# A minibinder interface with ParE

The starting design was a 91-residue helical minibinder set against a helical surface of the plasmid stabilization system protein ParE from Azospirillaceae. All structures and binding effects described here were predicted by computation, not measured.

Target sequence: MPRAFFHPLAEQDLKDITYFIAQDDVDRALAFAEELEAICQKRALFPAAGKACDHLLSGGRCFPYKNYIIYYRSVPKLNAIEILHILHGARDHERIMRDEHYGH

Starting design: SEQRRYNEKKYAGETPEERKKRGKIPFQLLVRLKKRTKKKVEAMSTEEELKRKKKIEKIYKKIDEIEESGDLGDADDLQDMFDALFTLVRQ

Predicted structure:
């Protein structure tokens, strides 16, 4: 089965989103974390379906979910995708991603 | 841009104390994670799973103790408990 796995940076994004929502609603925070996990696993079934985002992430793709953009790359050897970031649409994605290295 | 202004405004002027507060785990998040992971932990049966189960059950005990005492203890301990349960709920 194709799978999504999370880069440490995306793991931290998911935690940050969860902490943010949990300030107001803990049950909604956990439900949303489960939604994000599920949509990432669904994307792993169709790795080429996301929009190419080479201007932000060389060789990367992205797709939207609610107010967030999810960035990933394909890992064909593992029959998987790697989630690199989950960023709120209002954030400066170019600045956030330009300074990061994903362990290539 | 609106995205840049949002980011700059969100964290502008943040003190070290405000940063610590922003990153704090609400204890009720741990309580809810315990509830959400209970069925999965109860179903653990392989040798590797039973080792993890014992570790998680110790975390549940710590959460119960904090609920009774009201003493949150060390923030790093809360973070470790969150990481373990959050990883489990996503699997």

In binder helix 2, Ile25, Pro26, Leu29 and Leu33 covered a largely nonpolar patch formed by target Thr18, Tyr19, Ala22, Val26 and Leu30, while Arg32 and Arg36 paired with target Asp27 and Glu34. Helix 4 contributed the rings of Phe82 and Phe86 and polar contacts from Gln79, Asp83 and Arg90.

Each trial was compared with the parent, the best design up to that point, and only improvements were carried forward. Residues belong to the binder unless marked as the target's.

## Helices 2 and 4 and the flanking helix 1

Trial 1, p.Leu29Arg/p.Arg90Leu, was predicted to bind worse. In a different pose, Arg29 hydrogen-bonded to target Gln23 and kept target Val26, but lost leucine's packing against target Thr18, Ala22 and Leu30. Leu90 only grazed the surface, forfeiting salt bridges to target Glu11 and Glu37. Either charge on the nonpolar patch or its removal beside the acids could have been responsible.

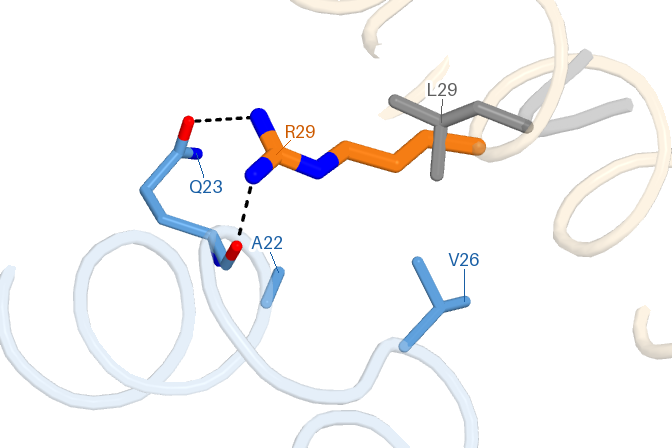
Close-up of p.Leu29Arg with the parent overlaid on the new pose, showing the old side chain in gray, the new in orange, and target Ala22, Gln23 and Val26 in blue. Each close-up shows one of several predicted models, with close polar atoms joined by dashes; some don't hold up in repeat predictions, and the text doesn't count them.

Trial 2 introduced p.Tyr6Ile, which was predicted to be tolerated. The pose shifted, but neither the aromatic ring nor its branched replacement in helix 1 held a steady target contact.

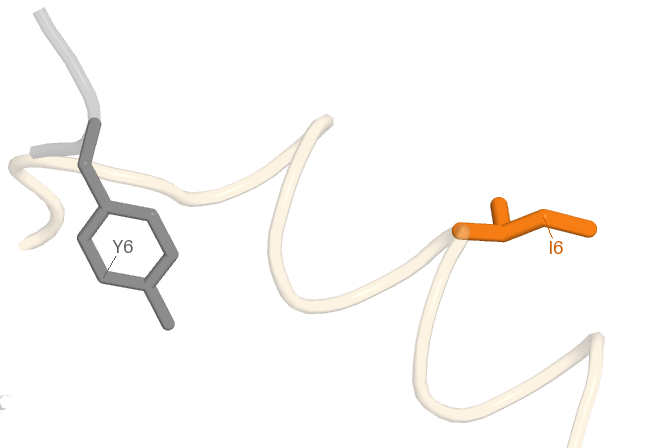
The p.Tyr6Ile site, with the parent overlaid and no target residue near enough to draw.

In trial 3, p.Tyr6Arg left predicted binding about the same. The binder moved somewhat, and the added positive charge found no lasting partner on the target.

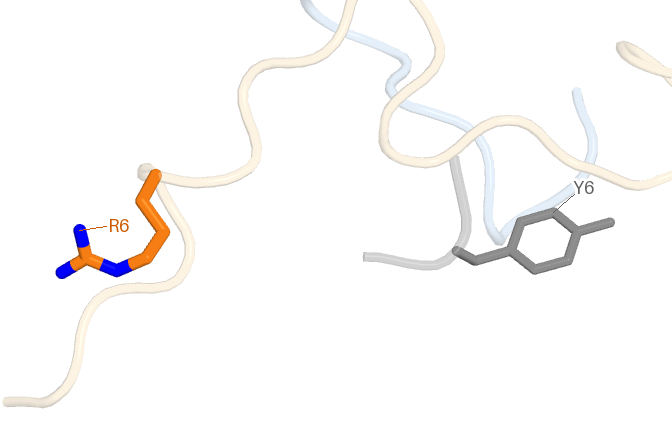
Overlay for p.Tyr6Arg, with no target residue within drawing range.

Trial 4, p.Asn7Arg, was predicted to be neutral. Asn7 had brushed target Arg91 and Ile96, whereas Arg7 rested against target Gln12. In the shifted pose, Arg32 stopped packing against target Asp27, possibly offsetting the new contact.

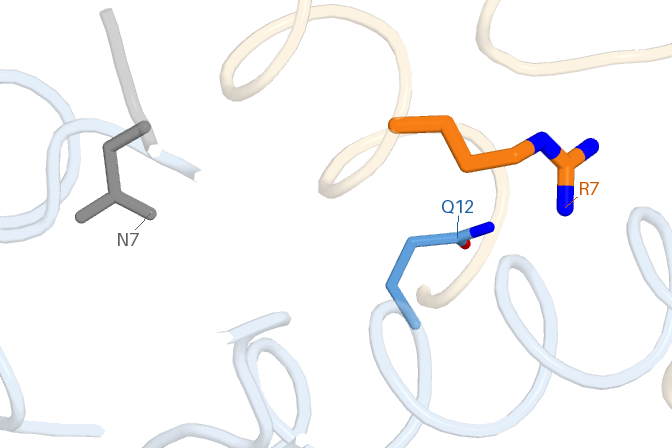
Overlay for p.Asn7Arg beside target Gln12.

## The nonpolar patch and its charged borders

With p.Arg36Lys, in trial 5, the design was about as likely to bind, by the model. Lysine preserved both the packing against target Leu30 and the salt bridge to target Glu34, suggesting that either long, positive side chain suited this border. Contacts from Leu29 to target Thr18 and from Gln79 to target Tyr19 lapsed without evident cost.

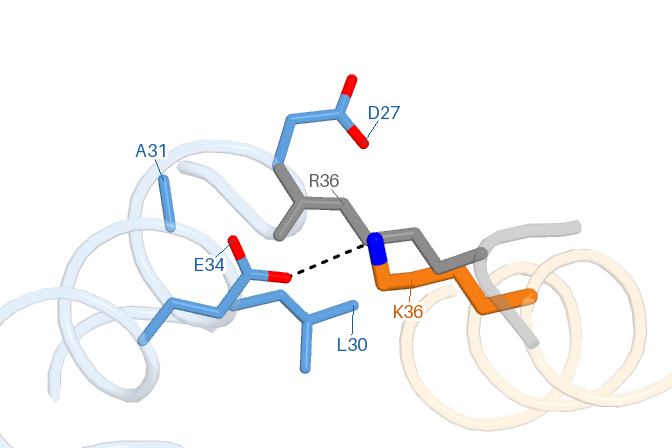
The p.Arg36Lys site with target Asp27, Leu30, Ala31 and Glu34.

Trial 6 combined p.Leu29Gln/p.Phe86Gln and was predicted to be tolerated. Gln29 retained only target Ala22 and Val26. Phe86 had lain against target Leu14, Lys15, Thr18 and Ala33, but Gln86 scarcely reached the last of these. The binder adopted a different pose, and the contacts did not explain why losing so much hydrophobic packing made little difference.

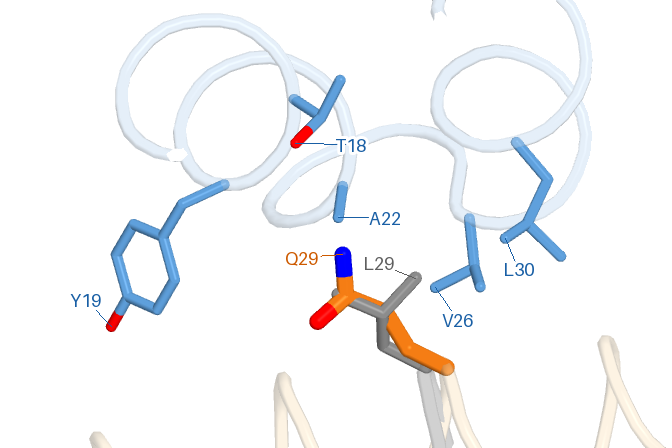
View of p.Leu29Gln among target Thr18, Tyr19, Ala22, Val26 and Leu30.

In trial 7, p.Glu68Lys/p.Gln79His made no appreciable difference to predicted binding. Position 68, in helix 3, had no stable target contact with either charge. His79 kept glutamine's hydrogen bond to target Tyr19 and added packing against it, apparently an equivalent way to engage that residue.

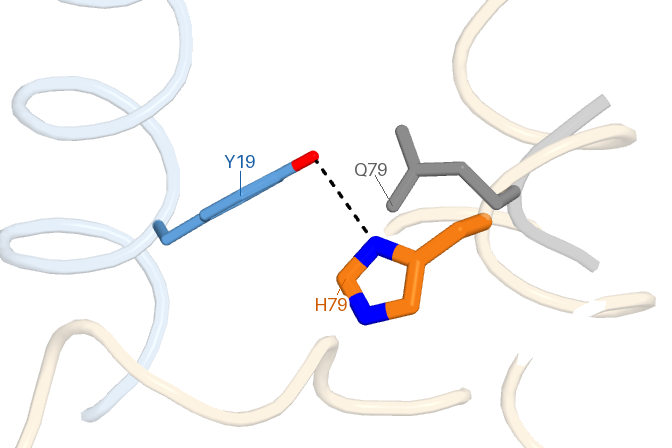
Close-up of p.Gln79His beside target Tyr19.

Trial 8, p.Glu8Arg/p.Leu29Val, was predicted to be damaging. Neither residue at position 8 engaged the target steadily, and the shorter Val29 reached only target Val26. Pro26 lost target Ala22 and Phe86 lost target Thr18, although Arg36 and Asp83 gained packing against target Ala31 and Lys15, respectively. Poorer coverage of the nonpolar patch was a plausible cause, but neither mutation was tested alone.

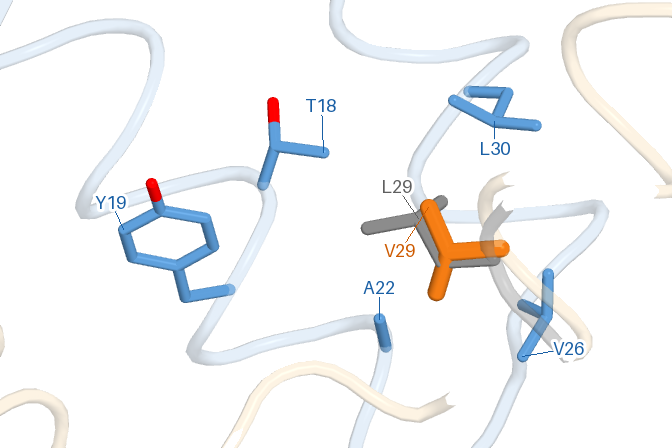
The p.Leu29Val site with target Thr18, Tyr19, Ala22, Val26 and Leu30.

Trial 9, p.Glu8Arg/p.Arg32Lys, was predicted to bind about as well as the parent. Lys32 maintained the salt bridge to target Asp27 and lay against target Val26 and Leu30, while Gln79 and Phe82 lost contact with target Tyr19. Arg8 again had no steady partner, and its tolerance here pointed tentatively to valine as the liability in trial 8.

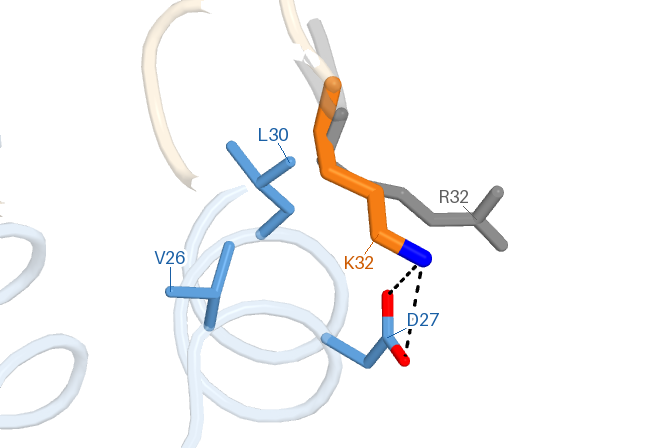
View of p.Arg32Lys with target Val26, Asp27 and Leu30.

In trial 10, p.Arg4His was predicted to be neutral. Despite a shift in pose, this helix 1 position made no persistent target contact before or after.

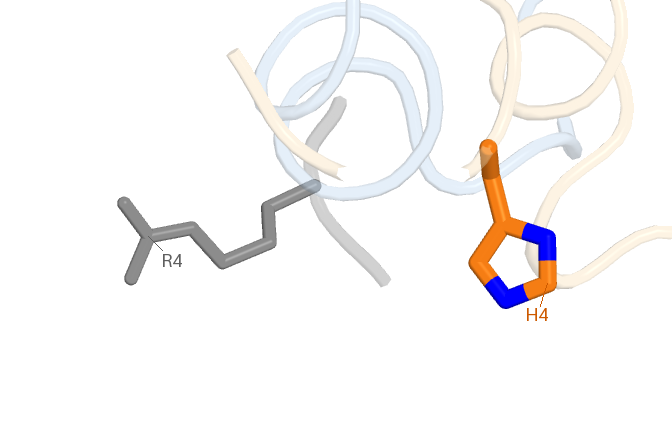
Overlay for p.Arg4His, with no target residue close enough to show.

Trial 11 introduced p.Arg90Lys, making the design less likely to bind, by the model. Arginine had bridged target Glu11 and Glu37. Lysine kept target Glu11 and Leu14 but lost the other acid, and Leu29 slipped off target Thr18. Positive charge alone thus seemed insufficient, perhaps because arginine's broad guanidinium group can span carboxylates that lysine's compact amine cannot.

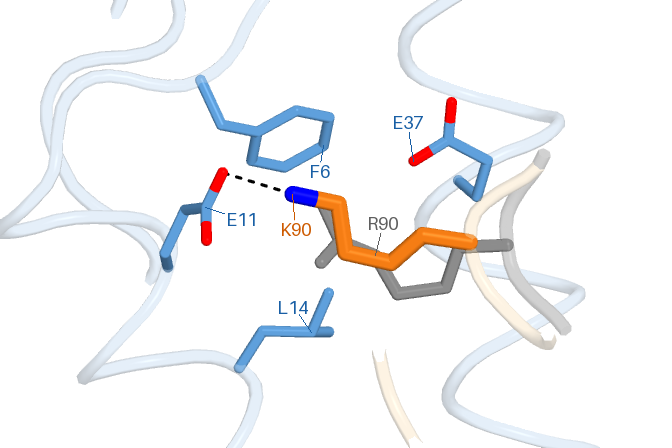
The p.Arg90Lys site among target Phe6, Glu11, Leu14 and Glu37.

Trial 12, p.Leu29Val/p.Phe86Met, was predicted to bind far worse. The binder could not be placed reliably, so no new contacts could be assigned. Shortening Leu29 while replacing the Phe86 ring may have loosened both contacting helices, although the tolerated glutamines of trial 6 argued against a strict need for the original pair.

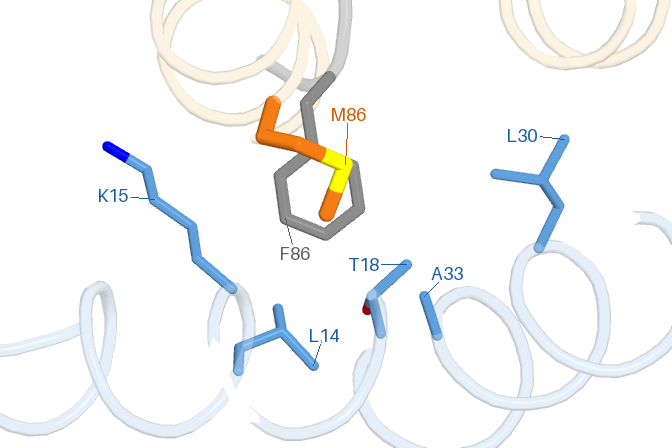
Close-up of p.Phe86Met with target Leu14, Lys15, Thr18, Leu30 and Ala33.

## Helix 1 and the surface from target Tyr19 to Val26

In trial 13, p.Tyr6Asp was predicted to be tolerated. Like isoleucine and arginine, aspartate formed no steady target contact, suggesting that side-chain chemistry at this position mattered little in this parent.

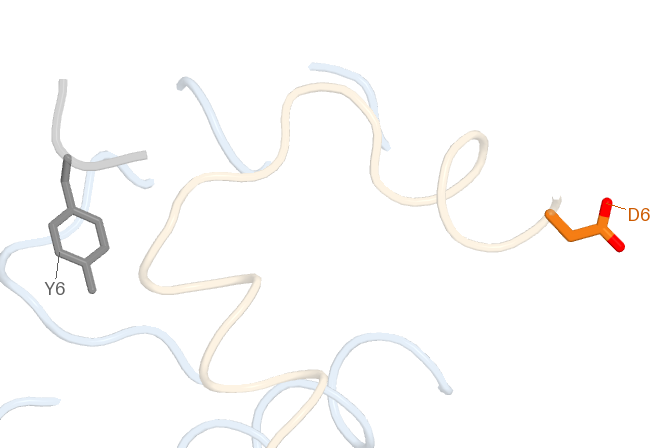
Overlay for p.Tyr6Asp, with no target residue near enough to appear.

Trial 14, p.Gln28Arg, was predicted to bind far better and became the parent. Both side chains merely grazed target Val26, so local contacts did not explain the large gain. As the pose shifted, Gln79 packed against target Tyr19, and Asp83 hydrogen-bonded to it. Asp83 also exchanged its salt bridge with target Lys15 for packing, Phe82 lost that lysine, and Leu29 lost target Thr18. Extra positive charge may have complemented the acidic stretch around target Asp27, although Arg28 formed no salt bridge.

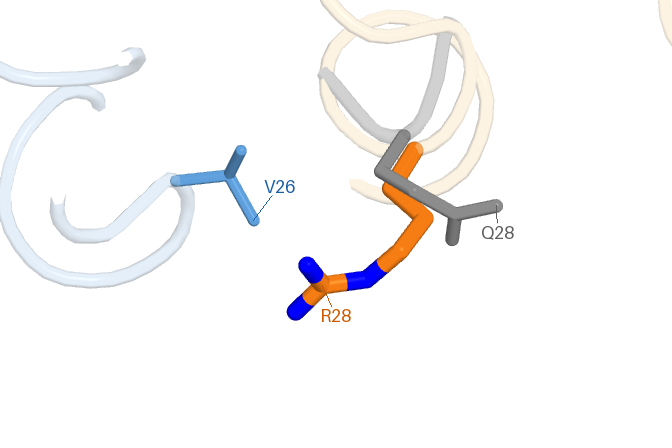
View of p.Gln28Arg beside target Val26.

In trial 15, p.Tyr11Phe/p.Pro26Met was predicted to be advantageous, and both mutations joined Arg28 in the parent. Tyr11 had skimmed target Arg91 and Arg95, and Pro26 had rested on target Ala22. Their replacements both packed against target Tyr19, which Gln79, Phe82 and Asp83 released. Helix 1 engaged further, with Gln3 hydrogen-bonding to target Gln12 and Lys15, and Tyr6 meeting target Gln12. A phenyl ring and a flexible methionine plausibly suited the target's aromatic ring, but their contributions could not be separated.

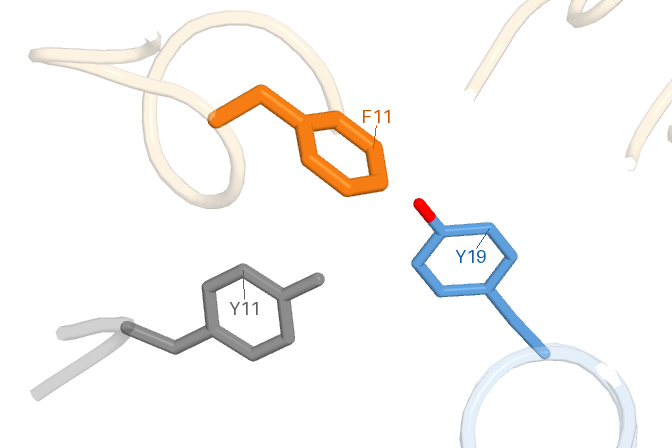
The p.Tyr11Phe site beside target Tyr19, with the previous parent overlaid.

Trial 16, p.Phe82Leu, left predicted binding essentially unchanged. Phe82 had only brushed target Thr18 and Leu30, whereas Leu82 packed against target Tyr19. Leu29 and Asp83 also gained contact with that tyrosine, while Phe11, Arg22 and Ile25 lost it, and Phe86 reached target Thr18. The exchange appeared roughly even.

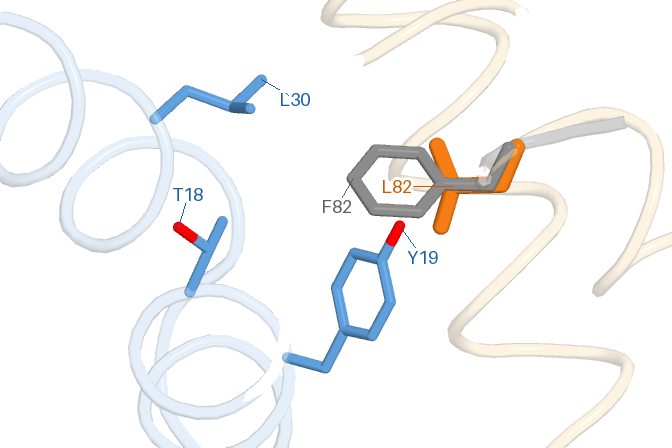
Close-up of p.Phe82Leu with target Thr18, Tyr19 and Leu30.

In trial 17, p.Ile25Leu was predicted to be neutral. Both isomers covered target Tyr19, Ala22 and Gln23, suggesting that the position of the branch mattered little. Added packing between Lys10 and target Tyr19 brought no evident benefit.

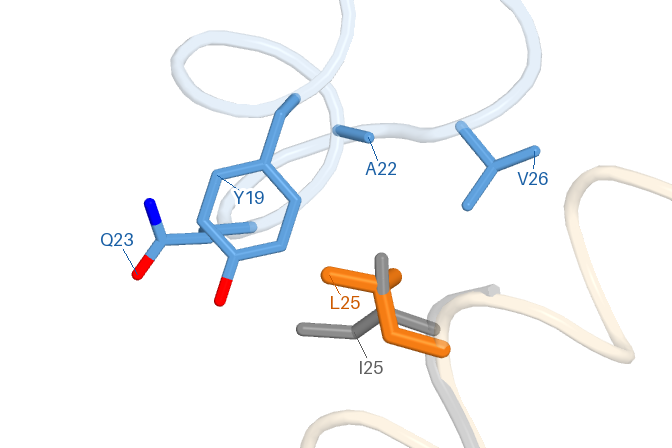
The p.Ile25Leu site with target Tyr19, Ala22, Gln23 and Val26.

## The interface as a whole

The best design carried p.Tyr11Phe/p.Pro26Met/p.Gln28Arg. It was predicted to bind far better than the starting design, with a confidently modelled interface.

Final design: SEQRRYNEKKFAGETPEERKKRGKIMFRLLVRLKKRTKKKVEAMSTEEELKRKKKIEKIYKKIDEIEESGDLGDADDLQDMFDALFTLVRQ

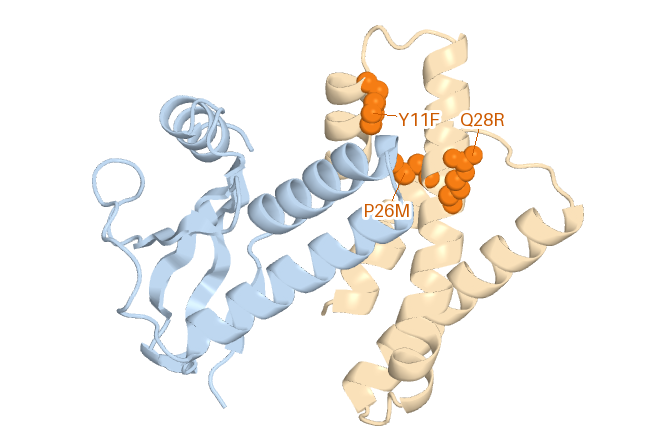
The final complex, with the target in pale blue, the binder in pale orange and side chains differing from the start as orange spheres.

The predictions favored a nonpolar center with charged borders. Phe11, Ile25 and Met26, together with Arg22, surrounded target Tyr19, and leucine served equally at position 25. Leu29 and Leu33 covered the patch around target Leu30, and Phe86 met target Leu14, Lys15 and Ala33. Helix 1 added polar contacts from Gln3 to target Gln12 and Lys15, and from Tyr6 and Lys10 to target Asp16, so the earlier freedom at position 6 may not have persisted.

At the borders, the model accepted arginine or lysine at positions 32 and 36, facing target Asp27 and Glu34, but preferred arginine at position 90, between target Glu11 and Glu37. Arginine at position 28, which finally packed against target Val26, gave the largest predicted gain. The changes to avoid, by these predictions, were lysine at position 90 and, with less certainty because they came in pairs, valine or arginine at 29, methionine at 86 and leucine at 90.